# Side-chain recognition between a minibinder and a DUF2267 protein

The target was a DUF2267 domain-containing protein from Rhodobacterales.

Target sequence: MPMPWTFRHPGKEWTAFLDDIREIMDTPSSNVAYTAAEGVFAAFRARLSIQTALDFAQVLPSVPRALFVQGWRVADPLPWAGPDDYLAEVRALRADHNFVSDNAVEAVSYALHRALRPGDLDRALARIGPEAQAFWRLEGYAPEDLAPGIR

Starting minibinder: SREERREARLRRRAGGGSPAERAERRRLARRAEDLLRYLERRGGLMSDEQARLAEHYLRRFDYMSPRSQRLFVETLEDIAAQ

Predicted complex (target, then binder):
Amino acid sequence: MPMPWTFRHPGKEWTAFLDDIREIMDTPSSNVAYTAAEGVFAAFRARLSIQTALDFAQVLPSVPRALFVQGWRVADPLPWAGPDDYLAEVRALRADHNFVSDNAVEAVSYALHRALRPGDLDRALARIGPEAQAFWRLEGYAPEDLAPGIR
Amino acid sequence: SREERREARLRRRAGGGSPAERAERRRLARRAEDLLRYLERRGGLMSDEQARLAEHYLRRFDYMSPRSQRLFVETLEDIAAQ
Repeated sequence: MPMPWTFRHPGKEWTAFLDDIREIMDTPSSNVAYTAAEGVFAAFRARLSIQTALDFAQVLPSVPRALFVQGWRVADPLPWAGPDDYLAEVRALRADHNFVSDNAVEAVSYALHRALRPGDLDRALARIGPEAQAFWRLEGYAPEDLAPGIR
Repeated sequence: SREERREARLRRRAGGGSPAERAERRRLARRAEDLLRYLERRGGLMSDEQARLAEHYLRRFDYMSPRSQRLFVETLEDIAAQ
């Protein structure tokens, strides 16, 4: 059986993922987009049991999956919170000053919806629960805006 | 088009607000300008990339959400306090 697409073209998929984040955050910097992805994944992962986090990671493309588990230390799940709390966690993650905008979760959610087959993210989130659905929910996007690129 | 929708989204975020909200945005903009000028004169506190990003955001300050405007100013203040 041939390798899955996400293992054959990980660099192109990763570049597209960062480009989508950069678009929504209106930043020219891939480092800012990376920091957003890292922080948002860490904030989300912190709310999941170990098994749930591993199950969720299975639906991710290869490079986002690696980022999702990067730096993970096992701990009791944190309670779900609100957008302001998640943004504060994203900003606190980096040692150096960063310019992550307040729409970081929206930007990463946009990129992640577009990186997966239509509906795959939504189905994975439904298996976790309503707080996980709320974490990634996008308002004001048409379905065609979230359709995967040719990638 | 995608670019037209993006620009419309940014304009919607920038427009409007109460007189108090508009005054706060003007205050934050002046603060950001003063901080960036200070950091550029002082030197050594920002990388070239950080300076470029700060200039980018200052040019687009009015399109940023109120929360992003505050975060931008706070980031510059943190850099200045190093």

Every structure described here, and every gain or loss in binding, was a computational estimate rather than a measurement.

## Helix 3 and the target's Phe99 loop

The variant Q50H/V73L was predicted to outperform the starting design by a wide margin, and became the incumbent. In binder helix 3, Gln50 had rested against the target's Phe99, whereas His50 lay against both Phe99 and His97, plausibly because a flat ring suited these aromatic neighbours. Position 73, in helix 4, made no lasting contact as either valine or leucine. Elsewhere, the binder's Arg9 gained a salt bridge to target Asp145. Neither mutation was tested alone, so the credit remained shared.

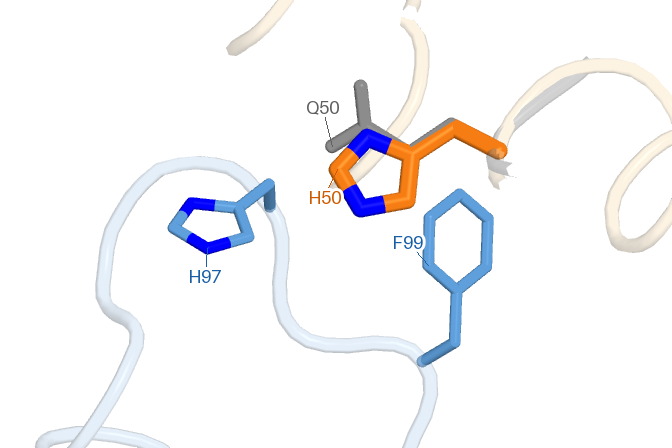
Q50H beside target His97 and Phe99, with the old side chain in gray, the new one in orange and target residues in blue. In every panel, a dashed line is a polar contact in that particular model; some don't hold up in repeat predictions, and the text doesn't count them.

## Helices 1 and 4 along the target's charged surface

R6Y/L71V was expected to bind far more loosely than the incumbent. In binder helix 1, Arg6 had lain against target Glu23 and paired with Asp26; in helix 4, Leu71 had packed against target Arg91 and Asp102. Tyrosine removed a charge and valine shortened a packing side chain, but the variant could not be placed reliably on the target, leaving the cause open.

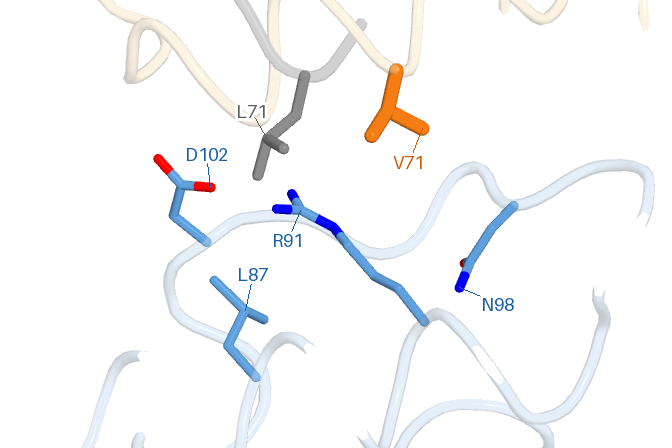
L71V with target Leu87, Arg91, Asn98 and Asp102.

For R9L/R67K, predicted binding was much lower. The binder's Arg9 had rested on target Tyr141 and paired with Asp145, while Arg67, in helix 4, had paired with target Asp84 and packed against Leu87 and Asp102. Leucine could form no salt bridge, and lysine kept the charge but lacked arginine's broad guanidinium group. No dependable model of the complex emerged to separate these effects.

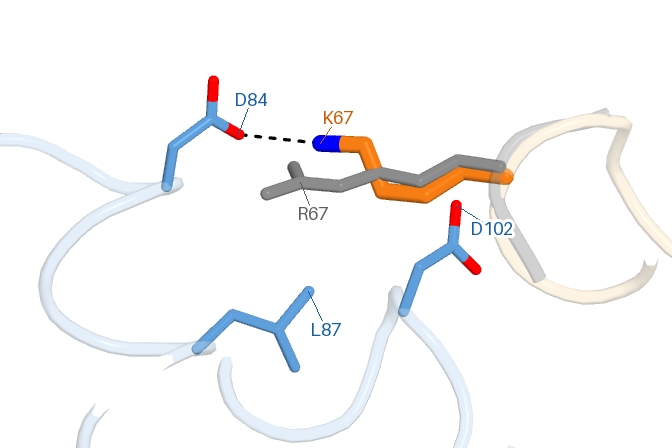
R67K with target Asp84, Leu87 and Asp102.

R5H greatly weakened computed binding. Arg5, in binder helix 1, had formed a salt bridge with target Asp145, but the shorter, mostly neutral histidine held no lasting contact. The binder's Arg9 also lost its bridge to that aspartate, suggesting that the neighbouring arginines supported one another at this acidic site.

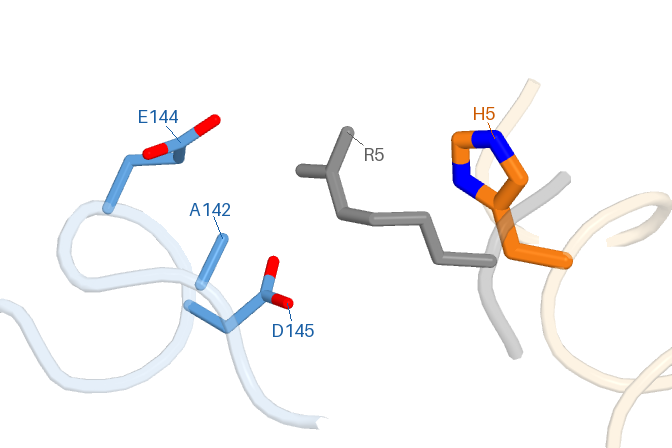
R5H with target Ala142, Glu144 and Asp145.

The L71I variant was compared with the incumbent, and its predicted binding was far worse. Isoleucine still touched target Arg91, but lost leucine's packing against Asp102 and the backbone hydrogen bond to Arg91. One helical turn away, the binder's Thr75 lost its hydrogen bonds to target Arg91 and the Asn98 backbone. Branching close to the backbone may have seated helix 4 poorly, an inference also consistent with the earlier valine variant.

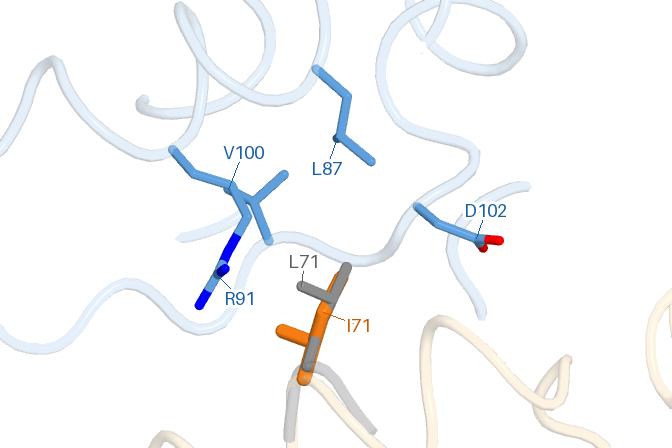
L71I with target Leu87, Arg91, Val100 and Asp102.

L10F/R13M, both in binder helix 1, fell far short of the incumbent in the predictions. Leu10 had only grazed target Asp26, and Phe10 merely grazed Ile24. Arg13 had paired with target Asp102 and rested on Asn103, whereas methionine found no stable partner. The bridge from binder Arg9 to target Asp145 disappeared too. Lost charge pairing was a plausible cause, though the phenylalanine could have contributed.

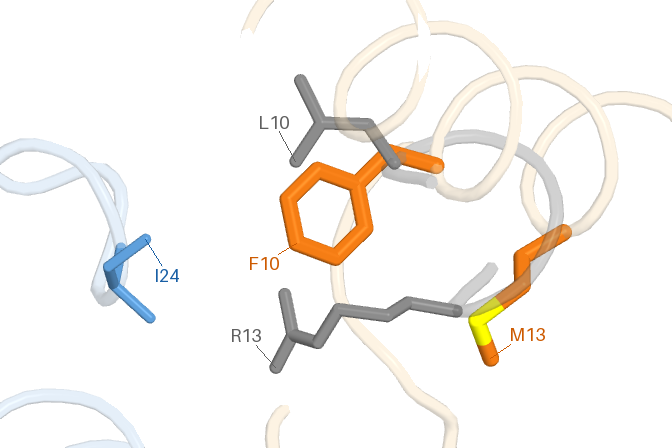
L10F and R13M near target Ile24, with the old binder laid onto the new pose.

## Binder arginines facing target Asp26, Asp145 and Glu23

R60Y was expected to bind much less tightly than the incumbent. Arg60, in binder helix 3, had formed a salt bridge with Asp26 in a target loop. The tyrosine variant had no reliable bound arrangement, so its contacts were unknown, but the result suggested that this carboxylate needed a positive partner.

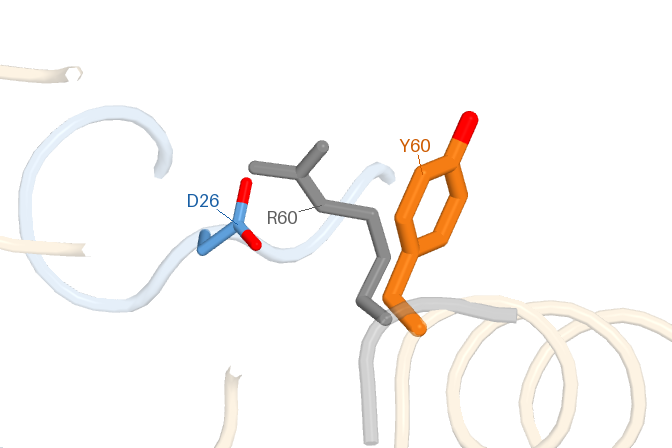
R60Y with target Asp26.

For R9M, modelled binding dropped sharply, and the complex could not be modelled with confidence. Methionine retained much of arginine's length and flexibility and might have packed against target Tyr141, but it could not pair with Asp145. This single mutation showed that replacing the binder's Arg9 was enough for a large predicted loss, probably through removal of its charge.

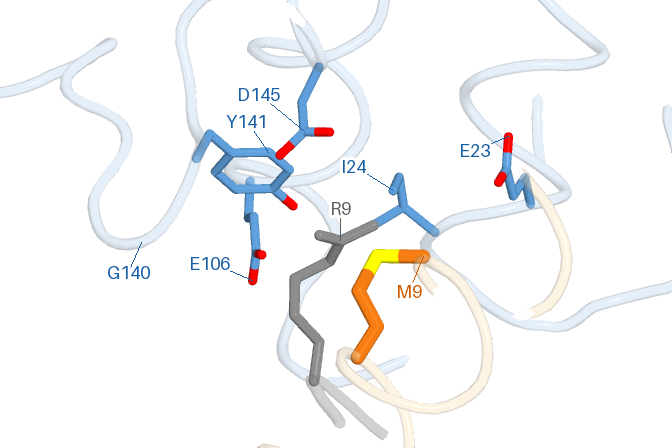
R9M with target residues including Glu106, Tyr141 and Asp145.

R9Y/R67N severely weakened predicted binding. The binder's Tyr9 only brushed target Asn103, leaving Tyr141 and Asp145 behind. Asn67 kept a contact with target Asp102 but reached neither Asp84 nor Leu87. Aliphatic and aromatic replacements for Arg9 had now fared similarly, while the importance of Arg67 remained uncertain because it was only ever changed together with Arg9.

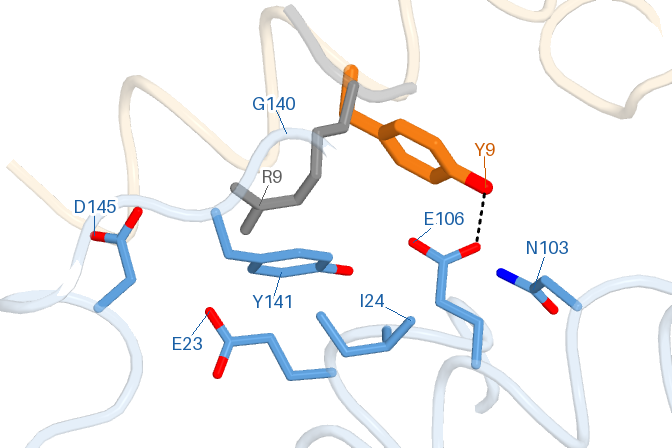
R9Y with target residues including Asn103, Tyr141 and Asp145.

When R2E/R5H was set against the incumbent, its computed binding was far poorer, with no trustworthy placement on the target. Arg2, in binder helix 1, had paired with target Glu23 while lying near the like-charged Arg114. Glutamate might have suited Arg114 but would be expected to repel Glu23. Since R5H had already been damaging alone, the effect of the charge reversal could not be read separately.

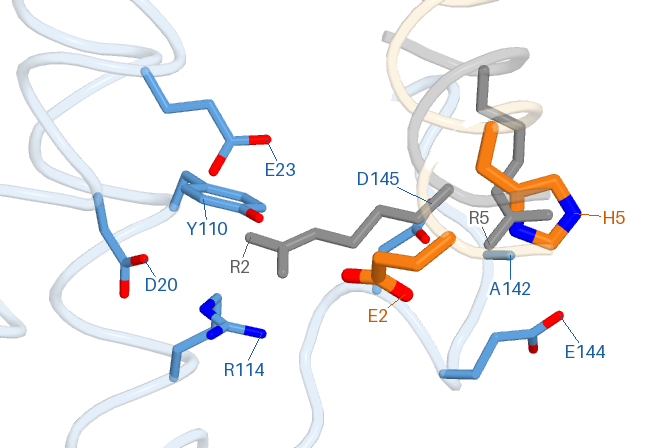
R2E and R5H laid onto the earlier design's pose, with target residues including Glu23, Arg114 and Asp145.

## The binder's two ends, at target His97 and Glu23

I79F was predicted to outperform the incumbent and took its place. Near the end of binder helix 4, Ile79 had scarcely reached target Phe99, whereas Phe79 packed against both Phe99 and His97. The larger ring probably covered this aromatic patch more fully. The gain came even though binder His50 lost contact with target His97 and binder Leu71 lost its backbone hydrogen bond to target Arg91.

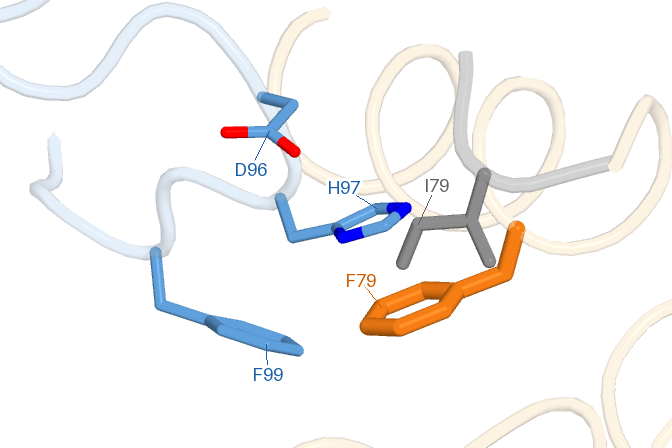
I79F with target Asp96, His97 and Phe99.

R2N was expected to bind far more weakly than the new incumbent. Asparagine lost the salt bridge to target Glu23 and made no persistent contact, and the binder's Arg9 again let go of target Asp145. The bridge from position 2 was apparently worth more than any relief from the repulsion of target Arg114.

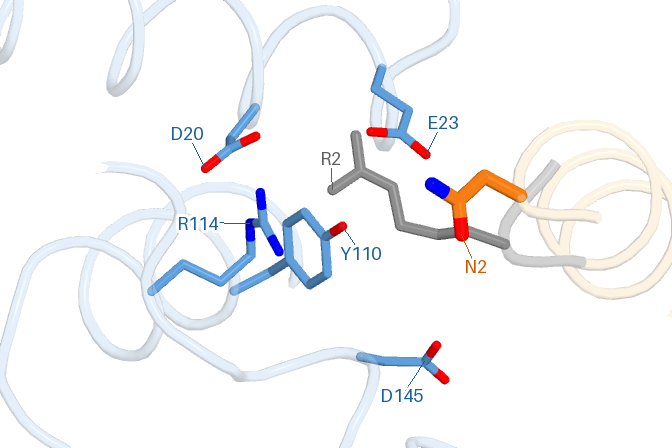
R2N with target residues including Asp20, Glu23 and Arg114.

For D78A, predicted binding was higher, and the variant became the incumbent. Asp78, in binder helix 4, had only skimmed target His97, and alanine only skimmed Asp96. Binder His50 and Leu71 recovered their lost contacts, although Thr75 stopped packing on target His97. Alanine's own contact explained little; removing a negative charge near target Asp96 may have been the benefit.

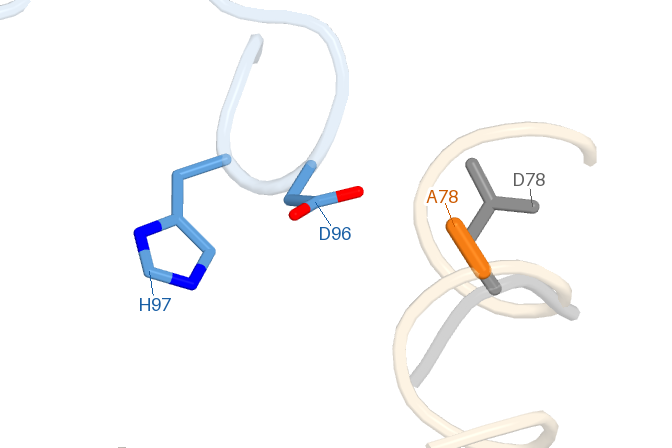
D78A with target Asp96 and His97.

Q69R/A78S strengthened modelled binding and was carried forward in turn. Ser78 formed a hydrogen bond with target Asp96, and the binder's Thr75 gained packing against target His97 and Asn98. Position 69, also in helix 4, had no steady target contact before or after. A small, uncharged hydroxyl could engage Asp96 without aspartate's repulsion, but an indirect contribution from Arg69 could not be excluded.

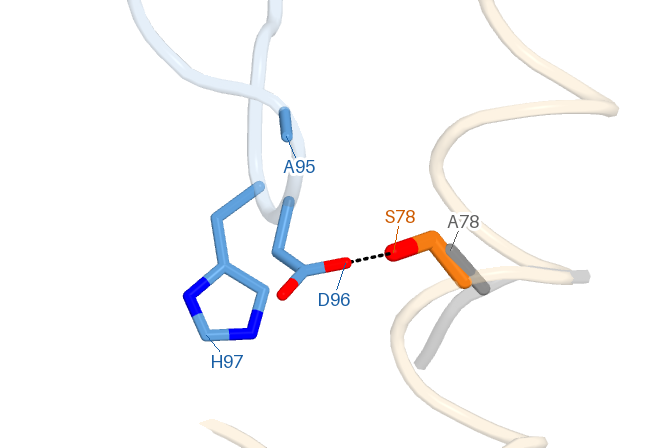
A78S with target Ala95, Asp96 and His97.

The R2N/R13V variant was weighed against this incumbent, and its predicted binding was far worse. The binder's Arg2 had paired with target Glu23 and hydrogen-bonded to Tyr110; Asn2 instead lay against Asp145. Val13 kept neither of arginine's contacts with target Asp102 and Asn103. Binder Arg6 gained contacts with target Glu23 and Ile24 while Arg9 left Tyr141, suggesting that helix 1 had shifted. Because R2N was already costly alone, valine's share was unclear.

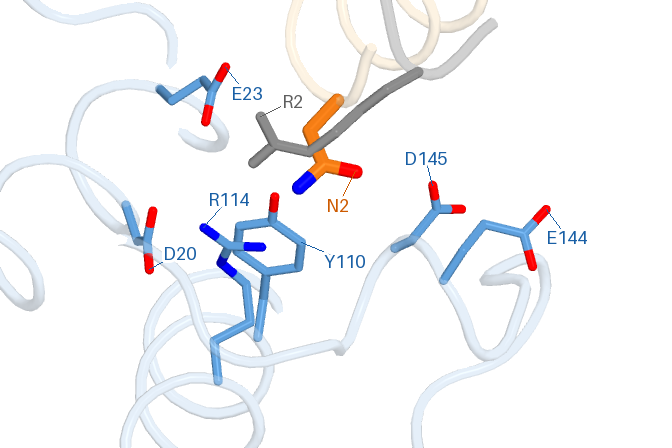
R2N with target residues including Glu23, Tyr110 and Asp145.

## Helix 3 between target Pro28 and Phe99

L53E underperformed the incumbent in the predictions. Leu53 had packed against target Pro28, Ser29 and Phe99. Glutamate kept Phe99, touched Val32 and hydrogen-bonded to Thr27, but gave up Pro28 and Ser29, while the binder's Tyr57 lost its own hydrogen bond to target Thr27. The new bond thus came at the expense of an existing one, and placing a carboxylate among largely nonpolar neighbours probably carried a desolvation cost.

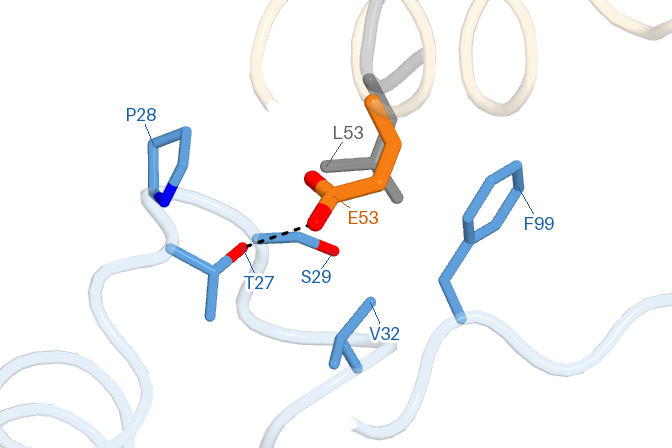
L53E with target Thr27, Pro28, Ser29, Val32 and Phe99.

## What the target asked of a binder

The best design carried Q50H/Q69R/V73L/D78S/I79F. It had a confidently modelled interface and was predicted to bind far better than the starting design.

Final sequence: SREERREARLRRRAGGGSPAERAERRRLARRAEDLLRYLERRGGLMSDEHARLAEHYLRRFDYMSPRSRRLFLETLESFAAQ

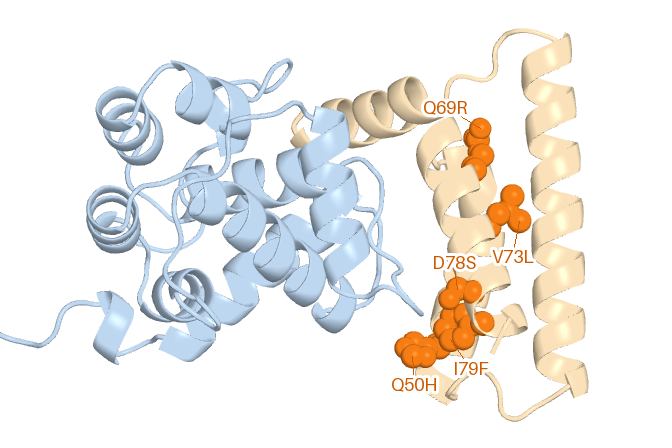
The final complex, with the target in pale blue, the binder in pale orange and the side chains that differ from the start as orange spheres.

The predictions favored long, positive side chains opposite the target's acidic residues: binder Arg2 at Glu23, Arg5 at Glu144 and Asp145, Arg9 at Asp145, and Arg60 at Asp26. Single replacements at each of these positions brought large predicted losses. Binder Arg6, Arg13 and Arg67 also seemed worth keeping, though they were changed only in combinations.

Around the target's His97 and Phe99, the predictions favored rings and nonpolar packing, supplied by the binder's Phe79, Leu53 and, with less direct evidence, His50. The untested Tyr57, Phe72 and Thr75 of the binder also lined this patch. Leucine was preferred at binder position 71, against target Arg91 and Asp102, and a small, uncharged residue at position 78, beside target Asp96. The changes to avoid, by these estimates, were stripping charge from the contacting arginines, putting a β-branched residue at position 71, and placing a carboxylate at position 53 or 78.